Tuning an antibody against a Flavobacteriaceae hydrolase

The target is a hydrolase from Flavobacteriaceae, possibly a single domain of it: MEKNQVYHDTISNLRDEVLALSEFKLDHTEAALSYFEDRGYKVSELIPFIKDEIYELNVMKGEEHPLIPYASMTGGKMLINSIRLLNHKWIIANFSDGKYWGELLIGYEITEDEQLKFKLIDSFLYPTQ

The starting binder is an antibody Fv: VH: EVQLVESGGGLVQPGGSLRLSCAASGFTLREYIMHWVRQAPGKGLEWVAATDPEHGLTTYADSVKGRFTISADTSKNTAYLQMNSLRAEDTAVYYCARYASTTTTYFLYWGQGTLVTVSS VL: DIQMTQSPSSLSASVGDRVTITCRASQSIDDFLAWYQQKPGKAPKLLIYSADNLQSGVPSRFSGSRSGTDFTLTISSLQPEDFATYYCQQYYSGLTFGQGTKVEIK

Predicted structure:
Amino acid sequence: MEKNQVYHDTISNLRDEVLALSEFKLDHTEAALSYFEDRGYKVSELIPFIKDEIYELNVMKGEEHPLIPYASMTGGKMLINSIRLLNHKWIIANFSDGKYWGELLIGYEITEDEQLKFKLIDSFLYPTQ
Amino acid sequence: EVQLVESGGGLVQPGGSLRLSCAASGFTLREYIMHWVRQAPGKGLEWVAATDPEHGLTTYADSVKGRFTISADTSKNTAYLQMNSLRAEDTAVYYCARYASTTTTYFLYWGQGTLVTVSS
Amino acid sequence: DIQMTQSPSSLSASVGDRVTITCRASQSIDDFLAWYQQKPGKAPKLLIYSADNLQSGVPSRFSGSRSGTDFTLTISSLQPEDFATYYCQQYYSGLTFGQGTKVEIK
């Protein structure tokens, strides 16, 4: 068994790395999982649903994105291109128009009548040189 | 009421320089993307440059990149276009313009324009 | 770069005529198209945004429409004050204008 010990050490190291990388993720935050599961939601299905609902905002008709408070300097549409659910209340997202980019902090809730609502909490644009 | 007033146009020789000003009133310039759009005599409209003063961003049309610099002085509520290495094809009326809102990208507000003539 | 091809380059019309002006985009631009009116010695004035939305204060005889990448500005009954040059502008990617259509009195 030296091979068995190497496998155990490798698995242990990977588990430690996963725990460190999983901080501030909804699906690895027990209290946040319990919040949704206690309300009858299956979090493994809820996460992709919420992400899809946010991505659908990119294709809504109109020049304004409902969650992005910045216009592009060269036309074009600012679009959300990366989403991470932090917990049962907050989402962090990246947005860009292909040349300039920034981040959004988004609040979300599922109401008692099962409506998903989003609210912009804060945002910024990265500076350029 | 939103107003934009350009100034600083005139006659300049090829290779010369000129600085245009766009004095804004009725809104806080720092909060809005400001643009320059030009129109050669008898020709159509051409976008030139934009600045986002709050976030320190600028962008330029390829035809002016490296020669023109857009800037803003938020304490004076004024945008500027520094034009260097001027060429005959830069002859135009220069308008400053602002988007309709902070989240839309079509122009609602325009100044009256200032004429730049590049000629020997 | 998205090219905007505007036609016709000029037209002659009488007061009361129905006038149509067309812009074609070189690729899809969604509804991200504006129409402007410009009179000699004046700045452009916004008429239509988002392809078919009338700007506040613009007379209802002006309207816009889209079919794919073809966009149309229509003046239902031309008035004396409508003799001007009209420009379309896309704002989907970059900010590019059509070449203009001059509407002249017949």
């Amino acid at each position: 068994m030296e091979k068995n010990q190497v496998y155990h050490d490798t698995i242990s190291n990977l588990r430690d790395e996963v725990l460190a990388l999983s901080e501030f993720k909804l699906d690895h935050t027990e209290a946040a999982l319990s919040y949704f599961e206690d309300r009858g939601y299956k979090v493994s299905e809820l996460i992709p649903f919420i992400k899809d609902e946010i991505y659908e905002l990119n294709v809504m008709k109109g020049e304004e994105h409902p969650l992005i408070p910045y216009a592009s300097m060269t036309g074009g549409k600012m679009l959300i291109n990366s989403i991470r659910l932090l917990n049962h209340k907050w989402i962090i997202a990246n947005f860009s128009d292909g040349k300039y980019w920034g981040e959004l902090l988004i609040g979300y809730e599922i109401t008692e009548d099962e409506q998903l609502k989003f609210k912009l909490i804060d945002s910024f644009l990265y500076p350029t040189q | 009421e939103v107003q934009l007033v350009e100034s600083g146009g005139g006659l300049v020789q090829p290779g010369g320089s000129l600085r245009l000003s766009c004095a804004a009133s009725g809104f806080t310039l720092r909060e809005y993307i400001m643009h320059w759009v030009r129109q050669a005599p008898g020709k159509g409209l051409e976008w030139v440059a934009a600045t986002d003063p709050e976030h320190g961003l600028t962008t330029y049309a390829d035809s002016v990149k490296g020669r023109f610099t857009i800037s803003a002085d938020t304490s004076k509520n004024t945008a500027y276009l520094q034009m260097n290495s001027l060429r005959a094809e830069d002859t135009a009326v220069y308008y400053c313009a602002r988007y309709a809102s902070t989240t839309t990208t079509y122009f609602l507000y325009w100044g009256q324009g200032t004429l730049v003539t590049v000629s020997s | 770069d998205i090219q905007m091809t505007q036609s016709p380059s000029s037209l002659s019309a009488s007061v009361g005529d129905r006038v149509t002006i067309t812009c074609r985009a070189s690729q899809s631009i969604d509804d991200f198209l504006a129409w402007y009116q410009q009179k000699p010695g004046k700045a452009p004035k916004l008429l239509i945004y988002s392809a078919d939305n009338l700007q506040s204060g613009v007379p209802s005889r002006f309207s816009g429409s889209r079919s794919g990448t073809d966009f149309t500005l229509t003046i239902s009954s031309l008035q004396p004050e409508d003799f001007a040059t009209y420009y379309c502008q896309q704002y989907y990617s970059g900010l590019t204008f059509g070449q203009g259509t001059k509407v002249e009195i017949k």

Binder residues carry H: for the heavy chain or L: for the light chain, and target residues have no prefix. Numbering runs sequentially along each chain. All structures and binding effects here are computed, not measured in a laboratory.

The site is mostly loop. The target stretch from Lys61 to Lys77 presents the acidic Glu63 and Glu64, the more hydrophobic Tyr70, Ala71 and Met73, and backbone groups available for hydrogen bonds. CDR-H3 lies along this stretch, while the light chain meets Glu63, Thr74, Gly76 and Lys77. CDR-H2 covers Met73 and extends to Tyr100, Pro127 and the strand residue Leu125.

1. Problem: Would H:Thr104→Pro hurt the binder's grip on the target? Solution: Yes, predicted binding weakens greatly. The CDR-H3 threonine rests against Glu64, and with proline the model finds no reliable bound arrangement. Proline restricts the backbone and removes its amide hydrogen, which may distort the loop. The starting design remains the running best.

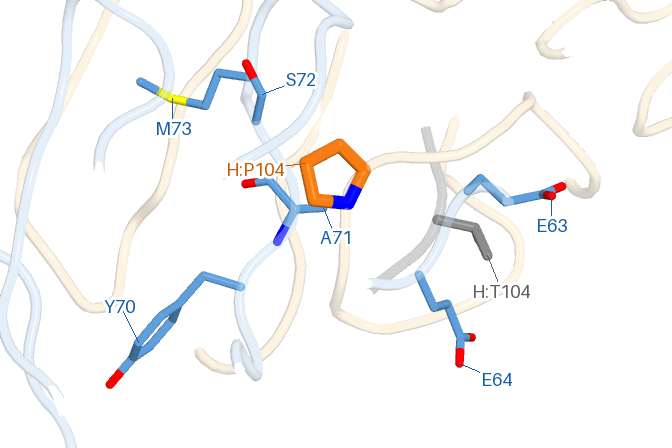
H:Thr104→Pro is overlaid on the earlier pose near Glu63, Glu64 and Ala71, with the old side chain gray, the new one orange and target residues blue. Each close-up shows one of several predicted models, with close polar atoms joined by dashes; the description keeps to bonds found in a majority of the models.

2. Problem: How does H:His35→Met/H:Leu57→Phe rate as a modification? Solution: Harmful to predicted binding, most likely. H:His35 in CDR-H1 only grazes Met73, while H:Leu57 in CDR-H2 fits against Met73, Tyr100 and Pro127. A rigid ring might crowd that space, but the variant's placement is uncertain and either substitution could be responsible. Neither is kept.

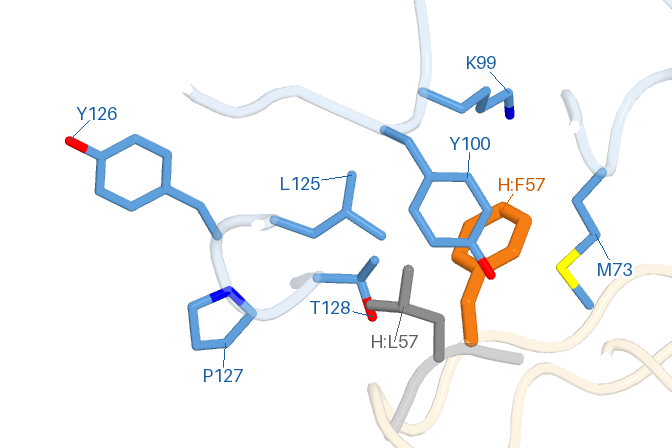
H:Leu57→Phe is shown with target Met73, Tyr100 and Pro127.

3. Problem: If the binder carried L:Phe32→Leu, would binding get stronger? Solution: No, it is predicted to stay about the same. In CDR-L1, leucine keeps the ring's contact with Glu63 but loses Lys77, which forms a salt bridge with L:Asp30 instead. The loss and gain may offset each other. The phenylalanine stays.

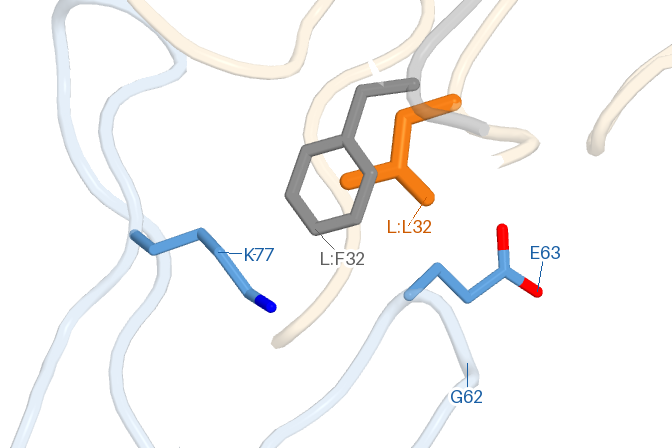
L:Phe32→Leu is shown with target Gly62, Glu63 and Lys77.

4. Problem: Is H:Tyr99→Met/H:Thr105→Ile worth making? Solution: Probably not; binding is predicted to fall sharply. In CDR-H3, H:Tyr99 touches Ala71 and hydrogen-bonds to the backbone of Ser72 and Met73, while H:Thr105 nestles against Ala71, Ser72 and Gly75. Losing both hydroxyls may suit this exposed backbone poorly. The variant has no dependable pose and is dropped.

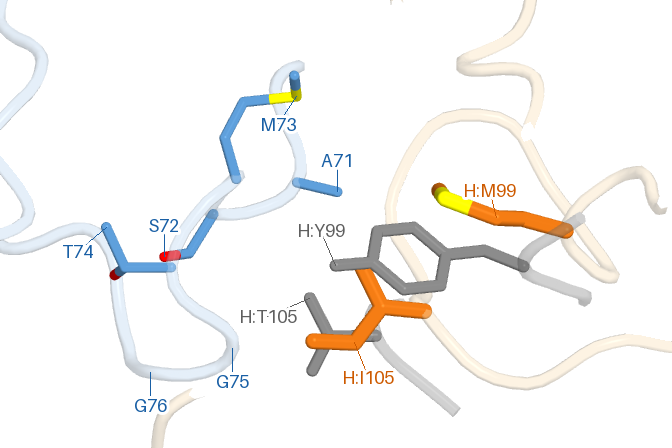
H:Tyr99→Met/H:Thr105→Ile is shown along target Ala71 to Gly76.

5. Problem: Would H:His55→Phe/H:Thr102→Gln loosen the binder's hold? Solution: No, the predicted hold improves greatly. H:His55 in CDR-H2 contacts Tyr70 and Leu125; phenylalanine keeps both and also reaches Phe124. In CDR-H3, H:Gln102 makes the same backbone hydrogen bond to Ala71 as threonine. Better coverage of a hydrophobic patch is a plausible explanation, though the pairing leaves the credit unsettled. This becomes the running best.

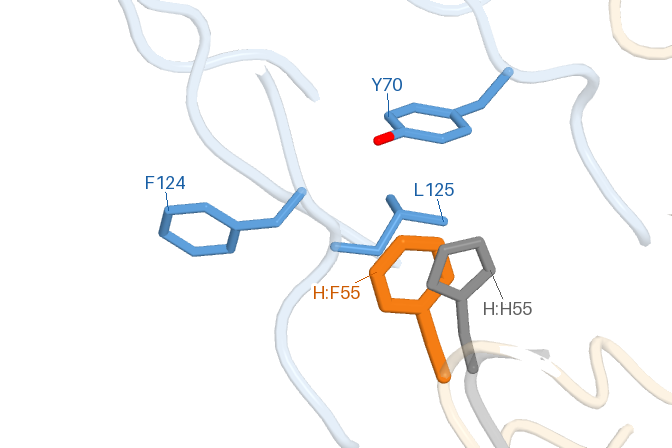
H:His55→Phe is shown with target Tyr70, Phe124 and Leu125.

6. Problem: How should we rate H:Gln102→Asn/H:Tyr106→Met? Solution: Most likely harmful, as computed binding declines. Asparagine preserves the backbone bond to Ala71, but further along CDR-H3, methionine scarcely reaches Glu63, where the tyrosine ring sits snugly. That lost packing may be the cost, although an effect of asparagine cannot be excluded. The running best is unchanged.

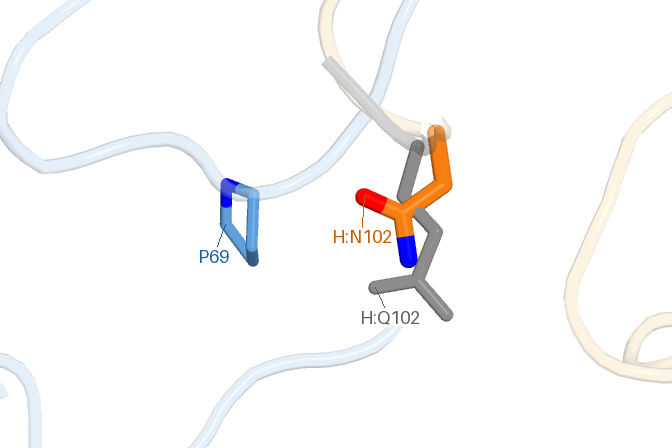
H:Gln102→Asn is shown with target Pro69.

7. Problem: With H:His35→Arg/H:Thr105→Arg, would binding strengthen? Solution: No, it is predicted to weaken severely. H:His35 lies at the edge of Met73, and H:Thr105 sits close against the target loop around Ala71. Long, charged side chains may find neither room nor a partner there, though no trustworthy pose is available to confirm it. Both are discarded.

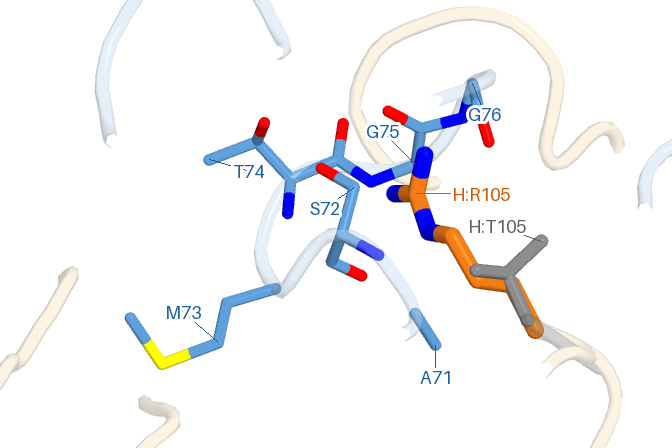
H:Thr105→Arg is overlaid on the earlier pose beside target Ala71 to Gly76.

8. Problem: What about L:Asp31→Tyr, is it worth it? Solution: Not for binding; little change is expected. This CDR-L1 aspartate only brushes Lys61, and tyrosine makes no consistent target contact. The position seems too peripheral for extra bulk to help, so aspartate stays.

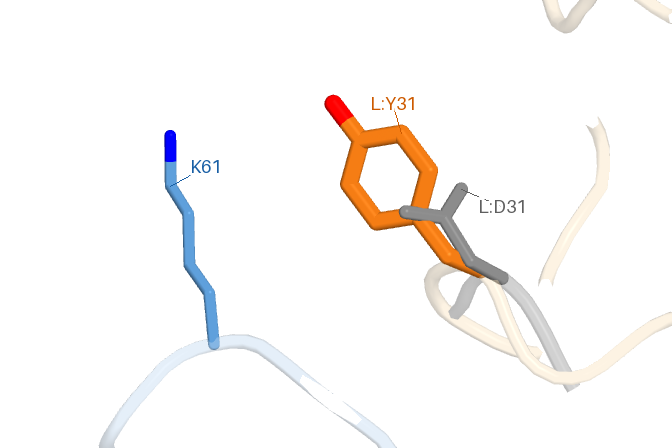
L:Asp31→Tyr is shown with target Lys61.

9. Problem: Would L:Tyr91→Phe hurt the grip? Solution: No, predicted binding holds about steady. Either ring at this CDR-L3 position leans on Glu63, and the backbone hydrogen bond with Gly76 persists. The hydroxyl appears dispensable in this design, but removing it brings no clear gain, and tyrosine is retained.

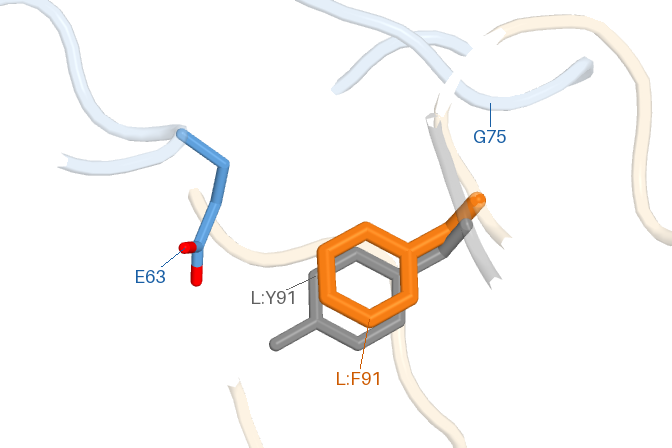
L:Tyr91→Phe is shown with target Glu63 and Gly75.

10. Problem: How does H:Asp52→Trp/H:Phe55→Pro rate? Solution: Harmful, according to the prediction. In CDR-H2, tryptophan turns aspartate's glancing contacts into packing against Tyr70, Met73 and Leu125, and H:Leu57 picks up Thr128. Proline, however, keeps Leu125 while trading Tyr70 and Phe124 for Pro127. The new contacts may not repay the lost phenyl ring or a change in loop shape. The pair is set aside.

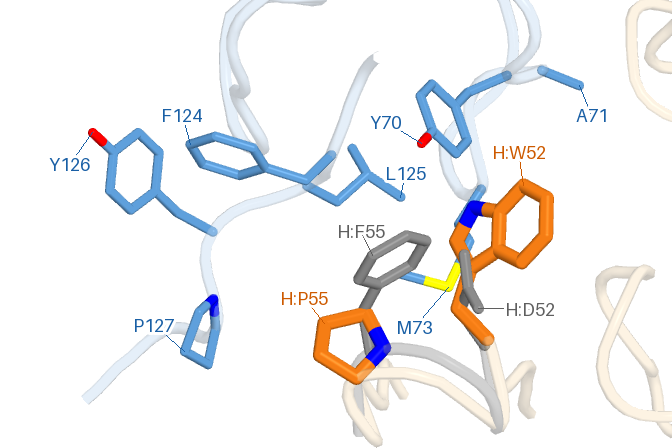
H:Asp52→Trp/H:Phe55→Pro is shown with target Tyr70, Met73, Phe124, Leu125 and Pro127.

11. Problem: If the binder carried H:Phe55→Ser, would it bind more tightly? Solution: No, modelled binding becomes far weaker. Small, polar serine replaces the ring that spans Tyr70, Phe124 and Leu125, and the binder no longer docks convincingly. This lone substitution shows that the phenylalanine matters to the prediction, probably by burying that hydrophobic patch. H:Phe55 stays.

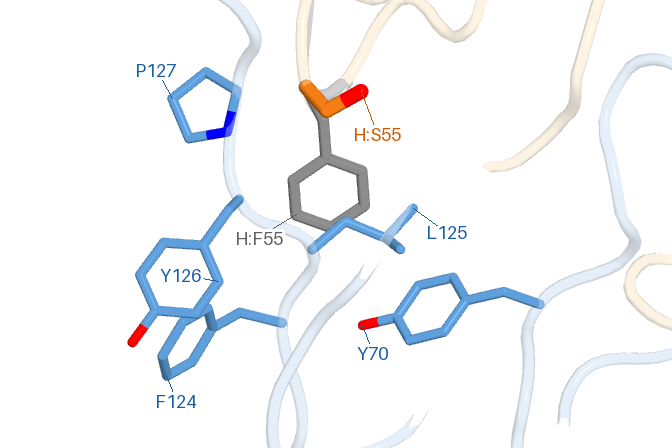
H:Phe55→Ser is shown with target Tyr70, Phe124 and Leu125.

12. Problem: Is H:Ala50→Met/H:Thr59→Met worth a try? Solution: Probably not; a large fall in binding is predicted. Both CDR-H2 residues already touch Met73, and H:Thr59 also meets Thr74 in the running best. Longer side chains may overfill the space, though the variant cannot be placed with confidence. Neither is carried forward.

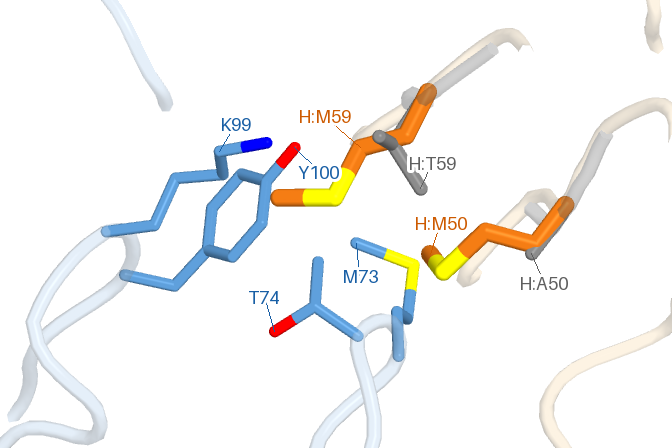
H:Ala50→Met/H:Thr59→Met is overlaid on the earlier pose near target Met73, Thr74, Lys99 and Tyr100.

13. Problem: Would H:Tyr99→Leu/H:Ser101→Asp weaken the hold? Solution: Yes, the predicted loss is large. In CDR-H3, H:Tyr99 contacts Ala71 and hydrogen-bonds to the Ser72 backbone, a bond leucine's side chain cannot make. H:Ser101 skims Glu64, which could repel an aspartate. Both explanations are tentative without a credible pose, and the running best stands.

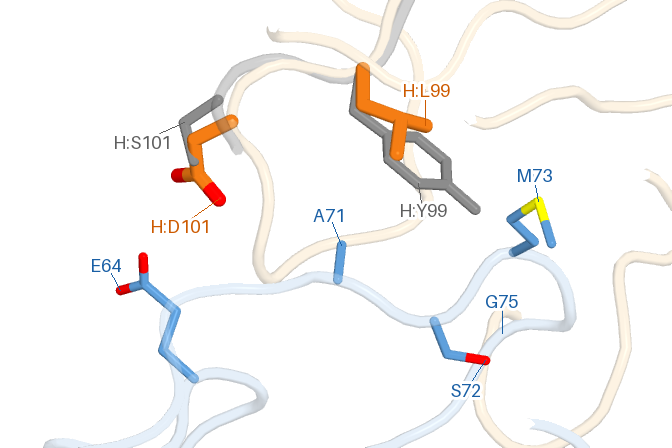
H:Tyr99→Leu/H:Ser101→Asp is overlaid on the earlier pose near target Glu64, Ala71 and Ser72.

14. Problem: How does H:Tyr106→His rate as a modification? Solution: Beneficial, most likely, with a clear gain in predicted binding. Histidine keeps tyrosine's packing against Glu63 and adds a hydrogen bond to it, and the neighbouring H:Thr105 backbone now bonds to Glu63 too. The smaller polar ring probably lets CDR-H3 aim its donors at this acidic residue. This becomes the running best.

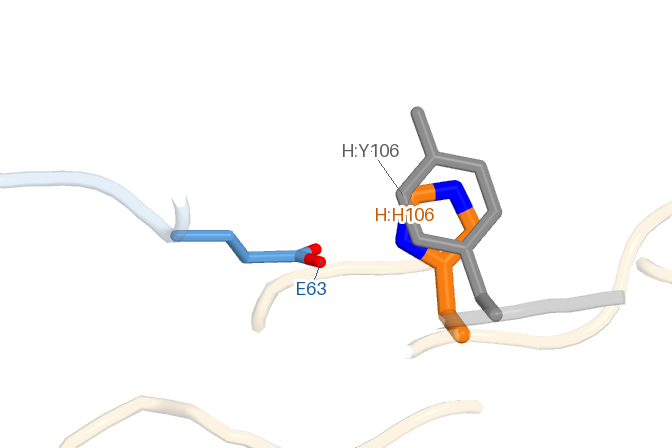
H:Tyr106→His is shown with target Glu63.

15. Problem: With L:Tyr49→Gln/L:Leu95→Glu, would binding get stronger? Solution: No, it is predicted to weaken greatly. Framework position L:49 is marginal to Glu63 with either residue. In CDR-L3, leucine's packing against Thr74 gives way to faint glutamate contacts with Met73, Thr74 and Gly75. A partly buried, unpaired charge could explain the loss, although it is not tested alone. Both are rejected.

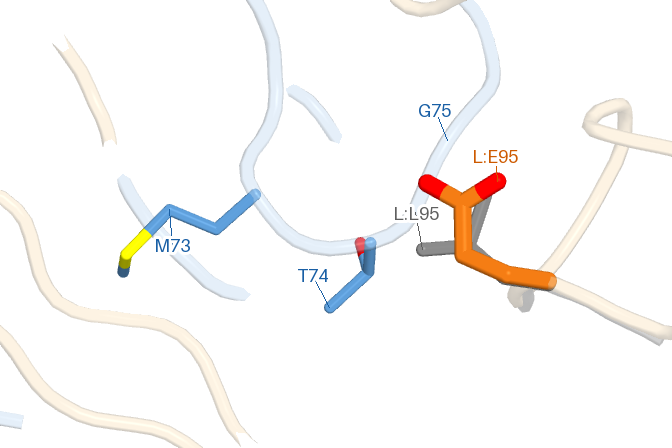
L:Leu95→Glu is shown with target Met73, Thr74 and Gly75.

16. Problem: Would H:Ile33→Met/H:Phe55→Tyr be worthwhile? Solution: Probably not; predicted binding drops steeply. In CDR-H1, methionine keeps Met73 but exchanges Ala71 for Ser72. Tyrosine retains phenylalanine's contacts and adds a hydrogen bond to Tyr70. Elsewhere, H:Thr59 gains Thr74, while H:Ala50 loses Met73 and H:Thr105 loses Gly75. The central loop may be seated less well, but the contacts do not reveal which substitution is responsible. Neither is kept.

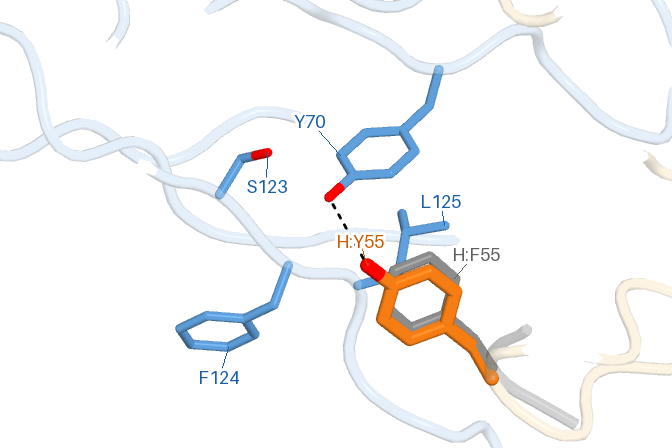
H:Phe55→Tyr is shown with target Tyr70, Ser123, Phe124 and Leu125.

The overall best is the design from step 14, carrying H:His55→Phe/H:Thr102→Gln/H:Tyr106→His. It is predicted to bind far better than the start, with moderate confidence in its modelled interface.

Its sequence is: VH: EVQLVESGGGLVQPGGSLRLSCAASGFTLREYIMHWVRQAPGKGLEWVAATDPEFGLTTYADSVKGRFTISADTSKNTAYLQMNSLRAEDTAVYYCARYASQTTTHFLYWGQGTLVTVSS VL: DIQMTQSPSSLSASVGDRVTITCRASQSIDDFLAWYQQKPGKAPKLLIYSADNLQSGVPSRFSGSRSGTDFTLTISSLQPEDFATYYCQQYYSGLTFGQGTKVEIK

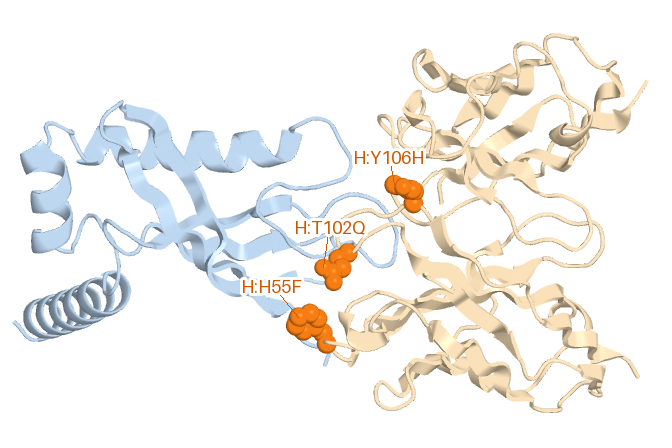
The whole final complex is shown with the target pale blue, the binder pale orange and the side chains that differ from the start as orange spheres.

What does this target want from a binder? The predictions favor a nonpolar aromatic ring at H:55, covering Tyr70, Phe124 and Leu125. At H:106 they favor histidine, a compact ring that hydrogen-bonds to Glu63 alongside L:Ser50, L:Tyr91 and the H:Thr105 backbone.

Along the central loop, they favor keeping H:Tyr99 for its bonds to the target backbone, and small threonines at H:104 and H:105. Met73 is enclosed by H:Ile33, H:His35, H:Ala50, H:Leu57 and H:Thr59, while nonpolar L:Leu95 covers Thr74. Most of these positions are changed only in pairs, so their individual preferences are less certain. H:102 bonds through its backbone with every residue tried, and the substitutions at L:31, L:32 and L:91 make little difference.

The predictions argue against proline at H:104, serine at H:55, extra bulk around Met73 and new charges against the stretch from Ala71 to Gly75. They also suggest judging any added contact by what happens to the existing fit, since a variant can gain packing or a hydrogen bond and still fare worse.